# Changing an antibody Fv against a DUF86 domain-containing protein

The target is a DUF86 domain-containing protein from Sphingomonadales: MSTEREALRLHDIVENIERIESYLAGYDFAAFERDGKTIDAVERCLQRITEAAIKIGAERMAEISPRTPADAVRGLGNRLRHEYDMLDLPTLWRTARESLPDLREDCLKALG

The starting Fv, with each chain numbered sequentially: VH: EVQLVQSGAEVKKPGASVKVSCKASGYTFTSYQTYWVRQAPGQGLEWIGEIANNNGKTNFNEKFKSRATLTVDTSTSTAYLELSSLRSEDTAVYYCARDGTTDYWGQGTLVTVSS VL: DIQMTQSPSSLSASVGDRVTITCKASQNILGLLAWFQQKPGKAPKGLIRSGNTLQSGVPSRFSGSGSGTDFTLTISSLQPEDFATYYCQQRMSIPFTFGQGTKVEIK

Predicted complex (target, then binder):
């Protein structure tokens, strides 16, 4: 993947993380669990993040963000695409609240 | 490295207000939330509230909601806790913290409320 | 509010011992539990998130387990630097309450 195409995918990741942060501001898990509209919005943003990380590739993502390996992100994205009726809301919430802020920072560092 | 550096100790009279600062460095401030915890002498930890650093949206422990104000200044990467109508039971060390996959904490600010 | 109850309140142990601390929530918290270590005069330090996930820089002798309402922090081989007070915290529902703490003393 060219440096220019990688930068586009990193920007996609950052922008969708920022959307999730905006959506979840002021939430706890109990409020999130009851808000199907916000769940759907977060889920969609995670799908976009996962798609961008897959296009960058697992080896390169492990270099960019070793604390959020691409395999883990890719596995979550596959579950979201194939098993919508079987959502694991605690895992979705933990990914969004605990992992994505670090991923955003690592992607920004890679962008320079 | 991630650091949160808090303002110095304060001595206050009952009924006054205090404002504690928490200056963040070593990370993108607007990517994270800042939360506040206090610890009275010899006692456990009590969660006060949190603020989203990107837009100022807050959540509070109901116990503090009427007296606590949380703010951020993104231009200086600094979070603030203001607690008004102080009482002697507000004597505590006040901590700021950043969440994420790793929690990072400020060094604490002792606020003493005495007549 | 979700109440968090730790057991024991304190314990004494020798270097090399296996130490377990339990934390019970008043309702199901779906694994949204953190563990913290606090040494005297210092800020707390994060150990575990999400019930069982080690935070960065935490030694592998620390582990978390449990689900639902019952959670355990384990130190597999106690070291001199592990003398501290340990707190659990639920992160499911505001206010994000802590347990009362467990003081670990080295014999």
């Amino acid at each position: 993947m060219s440096t220019e195409r990688e930068a586009l995918r990193l920007h996609d990741i950052v922008e969708n993380i920022e959307r999730i942060e905006s959506y979840l501001a002021g939430y706890d898990f109990a409020a999130f669990e009851r808000d199907g509209k916000t769940i759907d919005a977060v889920e969609r943003c995670l799908q976009r993040i996962t798609e961008a990380a897959i296009k960058i590739g697992a080896e390169r993502m492990a270099e960019i963000s070793p604390r959020t390996p691409a395999d883990a992100v890719r596995g979550l994205g596959n579950r979201l695409r194939h098993e919508y009726d079987m959502l694991d809301l605690p895992t979705l919430w933990r990914t969004a609240r605990e992992s994505l802020p670090d991923l955003r920072e690592d992607c920004l560092k890679a962008l320079g | 490295e991630v650091q949160l550096v808090q303002s110095g100790a304060e001595v206050k009279k009952p009924g006054a207000s205090v404002k504690v600062s928490c200056k963040a460095s070593g990370y993108t401030f607007t990517s994270y939330q800042t939360y506040w915890v206090r610890q009275a002498p010899g006692q456990g930890l009590e969660w006060i509230g949190e603020i989203a650093n990107n837009n100022g949206k807050t959540n509070f422990n109901e116990k503090f909601k009427s007296r606590a104000t949380l703010t951020v200044d993104t231009s200086t990467s600094t979070a603030y806790l203001e607690l008004s109508s102080l009482r002697s039971e507000d004597t505590a060390v006040y901590y700021c913290a950043r969440d994420g996959t790793t929690d990072y904490w400020g060094q604490g600010t002792l606020v003493t409320v005495s007549s | 509010d979700i109440q968090m109850t730790q057991s024991p309140s304190s314990l004494s142990a020798s270097v090399g011992d296996r130490v377990t601390i339990t934390c019970k929530a008043s309702q199901n918290i779906l694994g949204l539990l953190a563990w913290f270590q606090q040494k005297p005069g210092k800020a707390p330090k994060g150990l575990i998130r999400s019930g069982n996930t080690l935070q960065s820089g935490v030694p592998s002798r620390f582990s978390g387990s449990g689900s639902g309402t019952d959670f355990t922090l384990t130190i597999s081989s106690l070291q001199p630097e592990d003398f501290a007070t340990y707190y659990c915290q639920q992160r499911m529902s505001i206010p994000f309450t802590f347990g009362q703490g467990t003081k670990v003393e080295i014999k």

All structures and outcomes here come from computation, and none has been measured in an experiment.

## Heavy-chain S31D and A52P

The first candidate combines heavy-chain S31D and A52P, and it underperforms the starting design in silico by a wide margin. In CDR-H1, S31 rests against the target's R104 and hydrogen-bonds to it, while A52 in CDR-H2 has no consistent partner. Aspartate might seem a natural match for arginine, yet the variant cannot be placed reliably on the target. The new charge could be responsible, as could proline's constraint on the backbone.

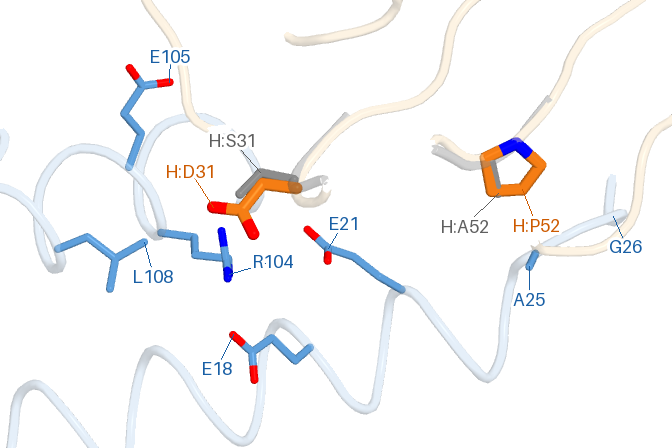
Heavy-chain S31D and A52P are overlaid on the earlier pose near target E21, R104 and E105, with old side chains gray, new ones orange and target residues blue. Only one of the repeated predictions is pictured each time, with dashes for its possible hydrogen bonds; the text counts only contacts that most of the models share.

## Light-chain M92A

Light-chain M92A also underperforms heavily in silico. This CDR-L3 methionine makes backbone hydrogen bonds with the target's F29 and A30, and lies against F29. Alanine keeps the same backbone groups, but no dependable binding mode emerges. The long, nonpolar side chain probably helps hold the loop where those bonds can form.

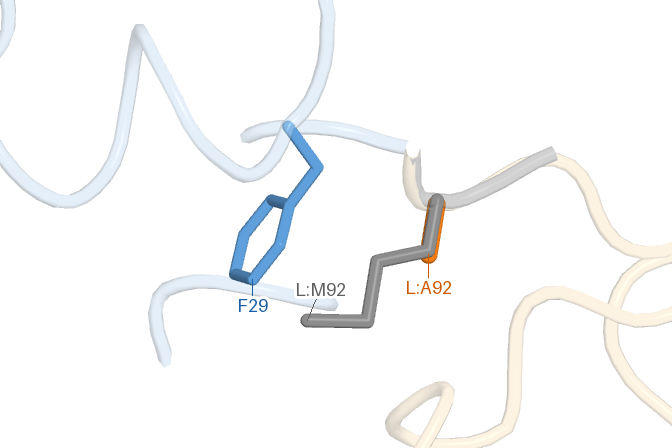
Light-chain M92A is shown beside target F29.

## Light-chain F96Y

With light-chain F96Y, the design outperforms the start in silico and becomes the running best. Both rings sit against the target's D28 from CDR-L3. Tyrosine's hydroxyl may suit this acidic neighbor, although no new hydrogen bond appears. Elsewhere, heavy-chain T101 gains contact with target E98, and heavy-chain R98 loses its salt bridge to target D102. These shifts do not clearly explain the gain.

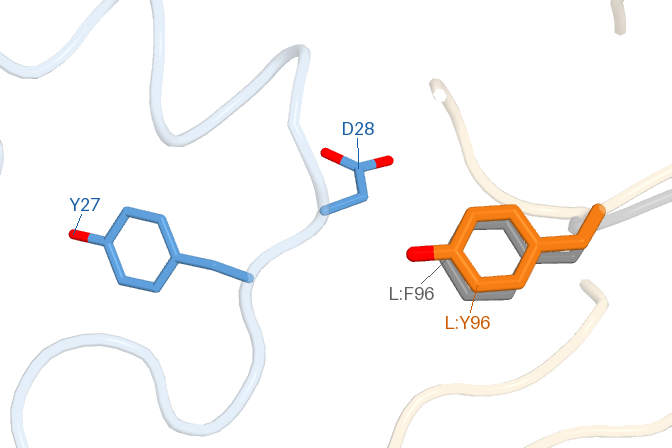
Light-chain F96Y appears with target Y27 and D28.

## Heavy-chain Q33I

Heavy-chain Q33I badly underperforms the running best in silico. The CDR-H1 glutamine hydrogen-bonds to the target's R97, which an isoleucine side chain cannot do, and the variant's placement becomes uncertain. A polar partner for this arginine seems to matter.

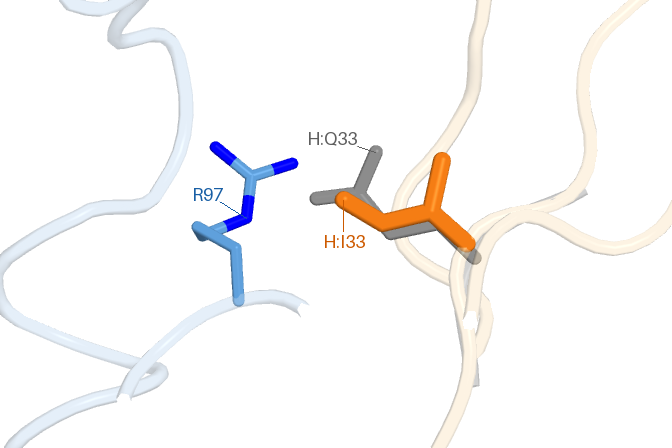
Heavy-chain Q33I is overlaid on the earlier pose at target R97.

## Light-chain Y96I

Changing light-chain Y96 to isoleucine, Y96I, makes the design underperform sharply in silico. Where tyrosine leans on the target's D28, isoleucine yields no trustworthy complex. Since phenylalanine also supports the contact, the position appears to need a flat aromatic ring, and hydrophobicity alone is not enough.

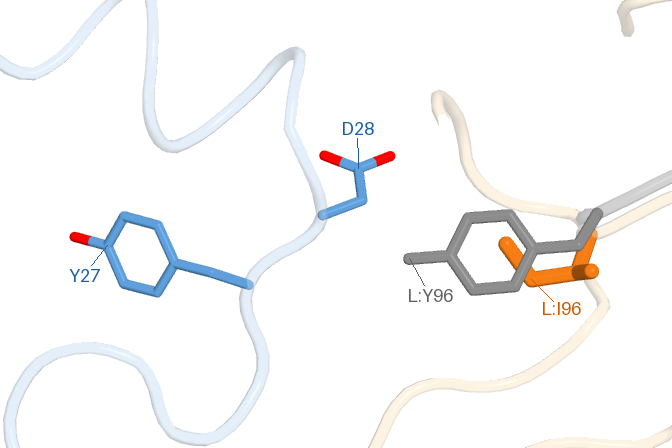
Light-chain Y96I is drawn next to target Y27 and D28.

## Heavy-chain T28I

The candidate carrying heavy-chain T28I outperforms the running best in silico and replaces it. In CDR-H1, threonine touches the target's E105 and hydrogen-bonds to it through both side chain and backbone. Isoleucine gives up the side-chain bond, keeps the other contacts, and reaches target L108 on the same helix. Covering that leucine with a nonpolar group plausibly repays the lost bond.

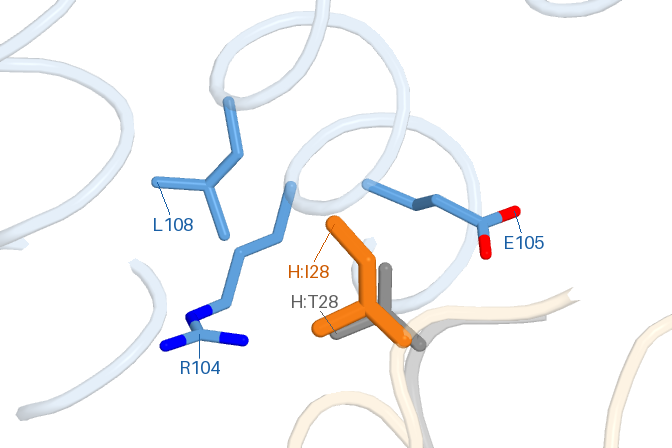
Heavy-chain T28I is shown with target R104, E105 and L108.

## Heavy-chain Y27H and N59Q, light-chain S50K

Together, heavy-chain Y27H, heavy-chain N59Q and light-chain S50K underperform by a long way in silico. Beforehand, Y27 only grazes the target's E105, N59 sits against target G26, and S50 in CDR-L2 touches target R94 while hydrogen-bonding to target E98. Afterward, the prediction cannot settle on an arrangement. Lysine might crowd or repel R94, but any of the three changes could be the cause.

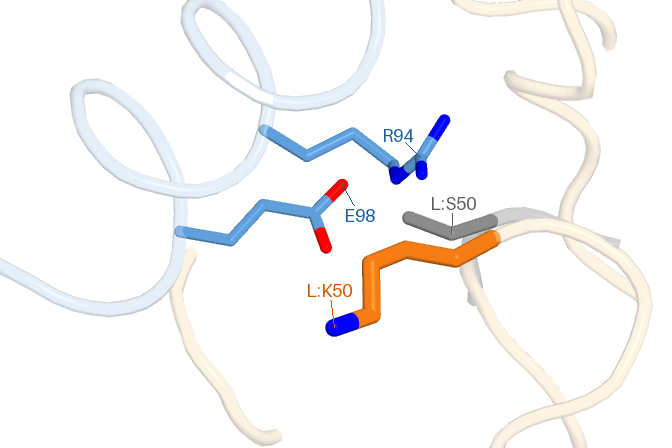
Light-chain S50K is overlaid on the earlier pose beside target R94 and E98.

## Heavy-chain N54R

In silico, heavy-chain N54R greatly underperforms the running best. The CDR-H2 asparagine hydrogen-bonds to the target's E21, so arginine could in principle form a salt bridge there. Instead, the Fv docks differently and R54 pairs with target E43, outside the original site. With these neighboring residues, arginine apparently does not support the original arrangement.

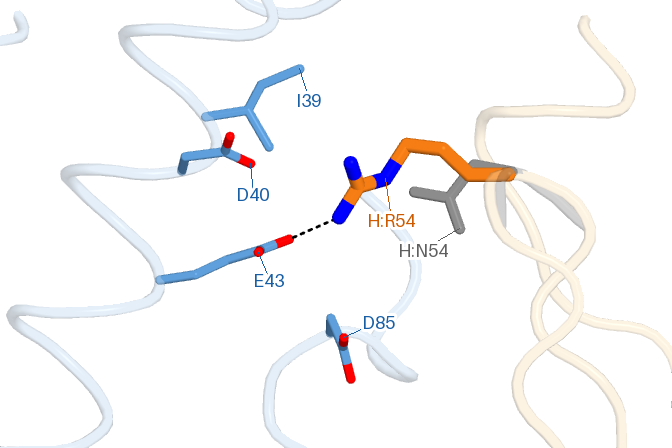
Heavy-chain N54R is seen near target D40, E43 and D85, with the old binder superimposed on the variant's pose.

## Heavy-chain S31E

Heavy-chain S31E is a candidate that underperforms severely in silico. Serine's hydrogen bond to the target's R104 gives way to a complex that cannot be modelled with confidence. Glutamate complements arginine in charge, but it may be too long here, or be repelled by the nearby target E105.

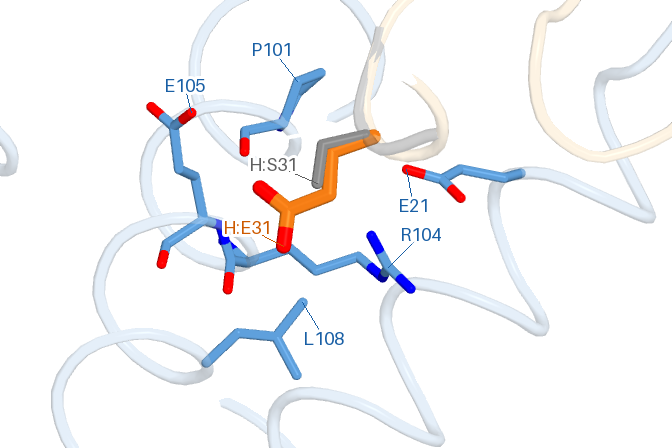
Heavy-chain S31E is overlaid on the earlier pose among target E21, R104 and E105.

## Heavy-chain N54R and light-chain M92A

Pairing heavy-chain N54R with light-chain M92A underperforms the running best by a large margin in silico. The Fv again shifts, with R54 bridging to target E43 in place of asparagine's bond to E21. A92 has no stable contact, so methionine's interactions with target F29 and A30 are gone. Neither change compensates for the other.

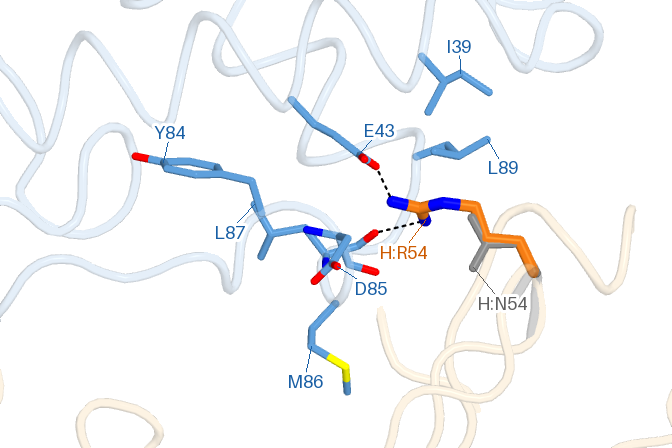
Heavy-chain N54R is seen near target E43, Y84 and D85, with the old binder superimposed on the variant's pose.

## Heavy-chain K57V and T101K

Heavy-chain K57V and T101K jointly outperform the running best in silico, and both are carried forward. In CDR-H2, valine keeps lysine's contact with the target's A25, a small nonpolar partner that needs no charge. In CDR-H3, K101 retains threonine's contact with target E98 and adds a backbone hydrogen bond to it, but drops the bond to target D102. Heavy-chain E50 also loses a salt bridge with target R97.

Lysine may suit the acidic surroundings of E98 and D102, though it forms no salt bridge. The gain cannot be assigned to either change alone.

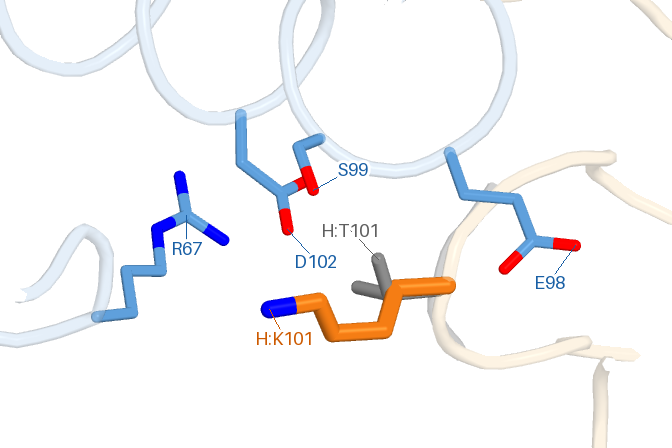
Heavy-chain T101K is shown with target E98, S99 and D102.

## Heavy-chain S31R

Heavy-chain S31R drastically underperforms in silico. It replaces the serine that hydrogen-bonds to target R104 with a bulky side chain of like charge, and no convincing docking results. Both glutamate and arginine fare poorly alone, as does aspartate alongside A52P, which suggests the position favors something small and neutral.

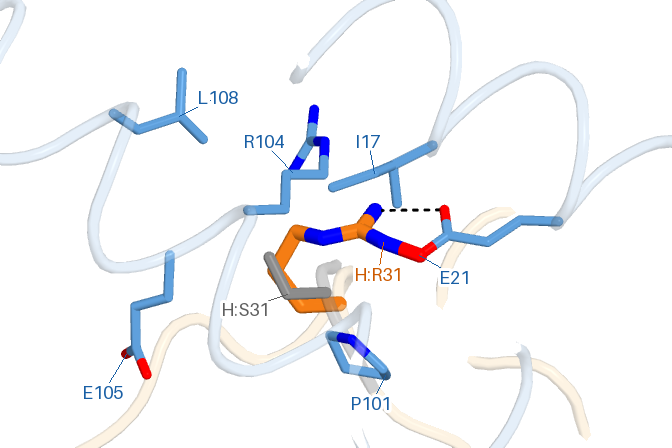
Heavy-chain S31R is drawn near target E21, R104 and E105.

## Heavy-chain A52F and N54R, light-chain G31D

The combination of heavy-chain A52F, heavy-chain N54R and light-chain G31D outperforms in silico, giving a new running best. F52 lies against the target's E21, where alanine had no lasting contact. R54 turns asparagine's hydrogen bond with E21 into a salt bridge, touches target E18 and bonds to its backbone, despite sitting near the positive target R104. In CDR-L1, D31 forms a salt bridge with target R94, which glycine did not engage.

Heavy-chain I28 also reaches target K109, and heavy-chain T30 gains hydrogen bonds to R104. In exchange, heavy-chain K101 lets go of target E98, and light-chain L32 leaves target W93.

The same arginine that accompanied a different docking earlier now fits the original site. Perhaps F52 steadies it or D31 anchors the light chain, but the heavy-chain 57 and 101 changes are also present now, so no single residue earns the credit.

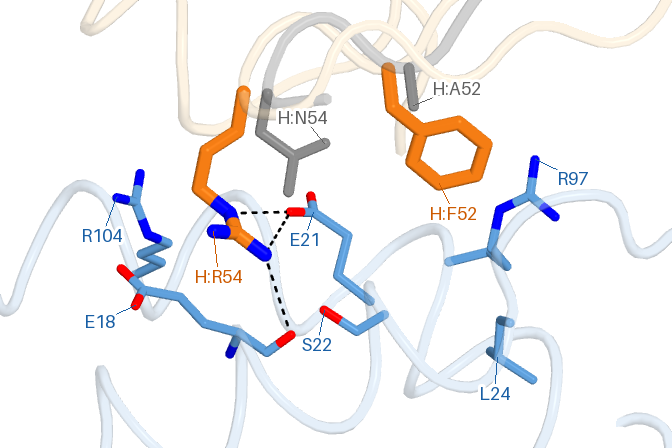
Heavy-chain N54R and A52F appear with target E18, E21 and R104.

## Light-chain L30F

Light-chain L30F performs about level with the running best in silico, so leucine stays. Phenylalanine preserves this CDR-L1 position's contacts with the target's F29 and P90 and extends to E33. Light-chain L32 picks up target W93 and R94, and light-chain S50 bonds to target E98. The extra contacts bring no clear benefit, suggesting that leucine already covers this nonpolar patch adequately.

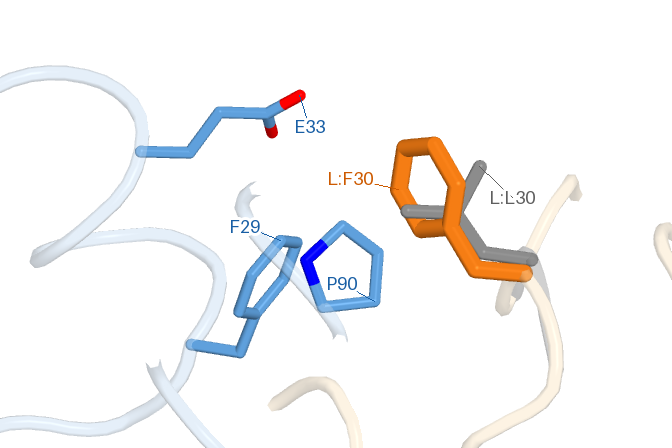
Light-chain L30F is shown beside target F29, E33 and P90.

## Heavy-chain F52D and N59L

With heavy-chain F52D and N59L, the design underperforms very substantially in silico. F52 had rested against the target's E21, and N59 against G26. The Fv now adopts another orientation, in which D52 forms a salt bridge with target R19 and L59 has no regular partner. Repulsion between aspartate and E21 is a plausible cause, though the leucine may contribute.

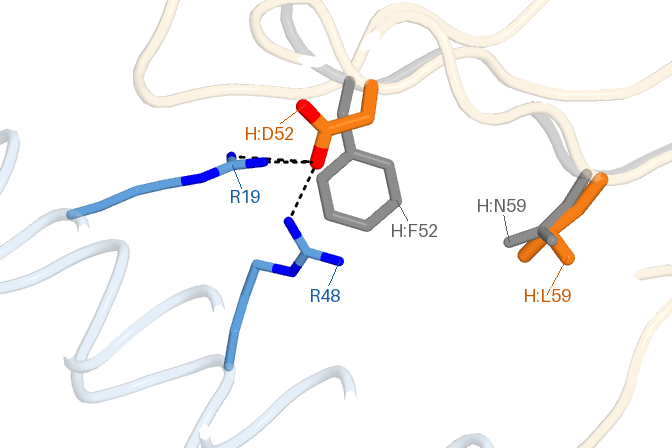
Heavy-chain F52D and N59L are seen with target R19 and R48, with the old binder superimposed on the variant's pose.

## What this target wants from a binder

The best design overall carries heavy-chain T28I, A52F, N54R, K57V and T101K, with light-chain G31D and F96Y. It far outperforms the start in silico, and its interface is predicted with confidence.

Its sequence is: VH: EVQLVQSGAEVKKPGASVKVSCKASGYIFTSYQTYWVRQAPGQGLEWIGEIFNRNGVTNFNEKFKSRATLTVDTSTSTAYLELSSLRSEDTAVYYCARDGKTDYWGQGTLVTVSS VL: DIQMTQSPSSLSASVGDRVTITCKASQNILDLLAWFQQKPGKAPKGLIRSGNTLQSGVPSRFSGSGSGTDFTLTISSLQPEDFATYYCQQRMSIPYTFGQGTKVEIK

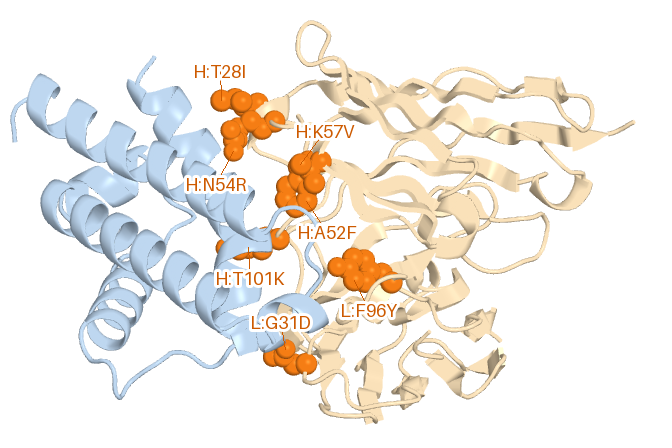
The final complex shows the target in pale blue and the binder in pale orange, with side chains that differ from the start as orange spheres.

On the heavy chain, the predictions favor nonpolar I28 against target L108, small neutral S31 at R104, and polar Q33 at R97. The unchanged Y32 adds hydrogen bonds to target D102 and E105. Aromatic F52 and positive R54 suit target E21, while V57 and K101 sit by A25 and S99, but these residues are supported only in combination.

On the light chain, they favor methionine at 92 against target F29, an aromatic ring at 96 against D28, preferably tyrosine, and leucine or phenylalanine at 30. D31, also tested only in combination, complements target R94, while framework R49 pairs with E98.

The predictions argue against charged residues at heavy-chain 31, isoleucine at heavy-chain 33 or light-chain 96, and alanine at light-chain 92. They also discourage adding heavy-chain R54 without its accompanying changes and, more tentatively, placing an acid at heavy-chain 52. A new salt bridge is encouraging here only when the rest of the modelled interface stays in place.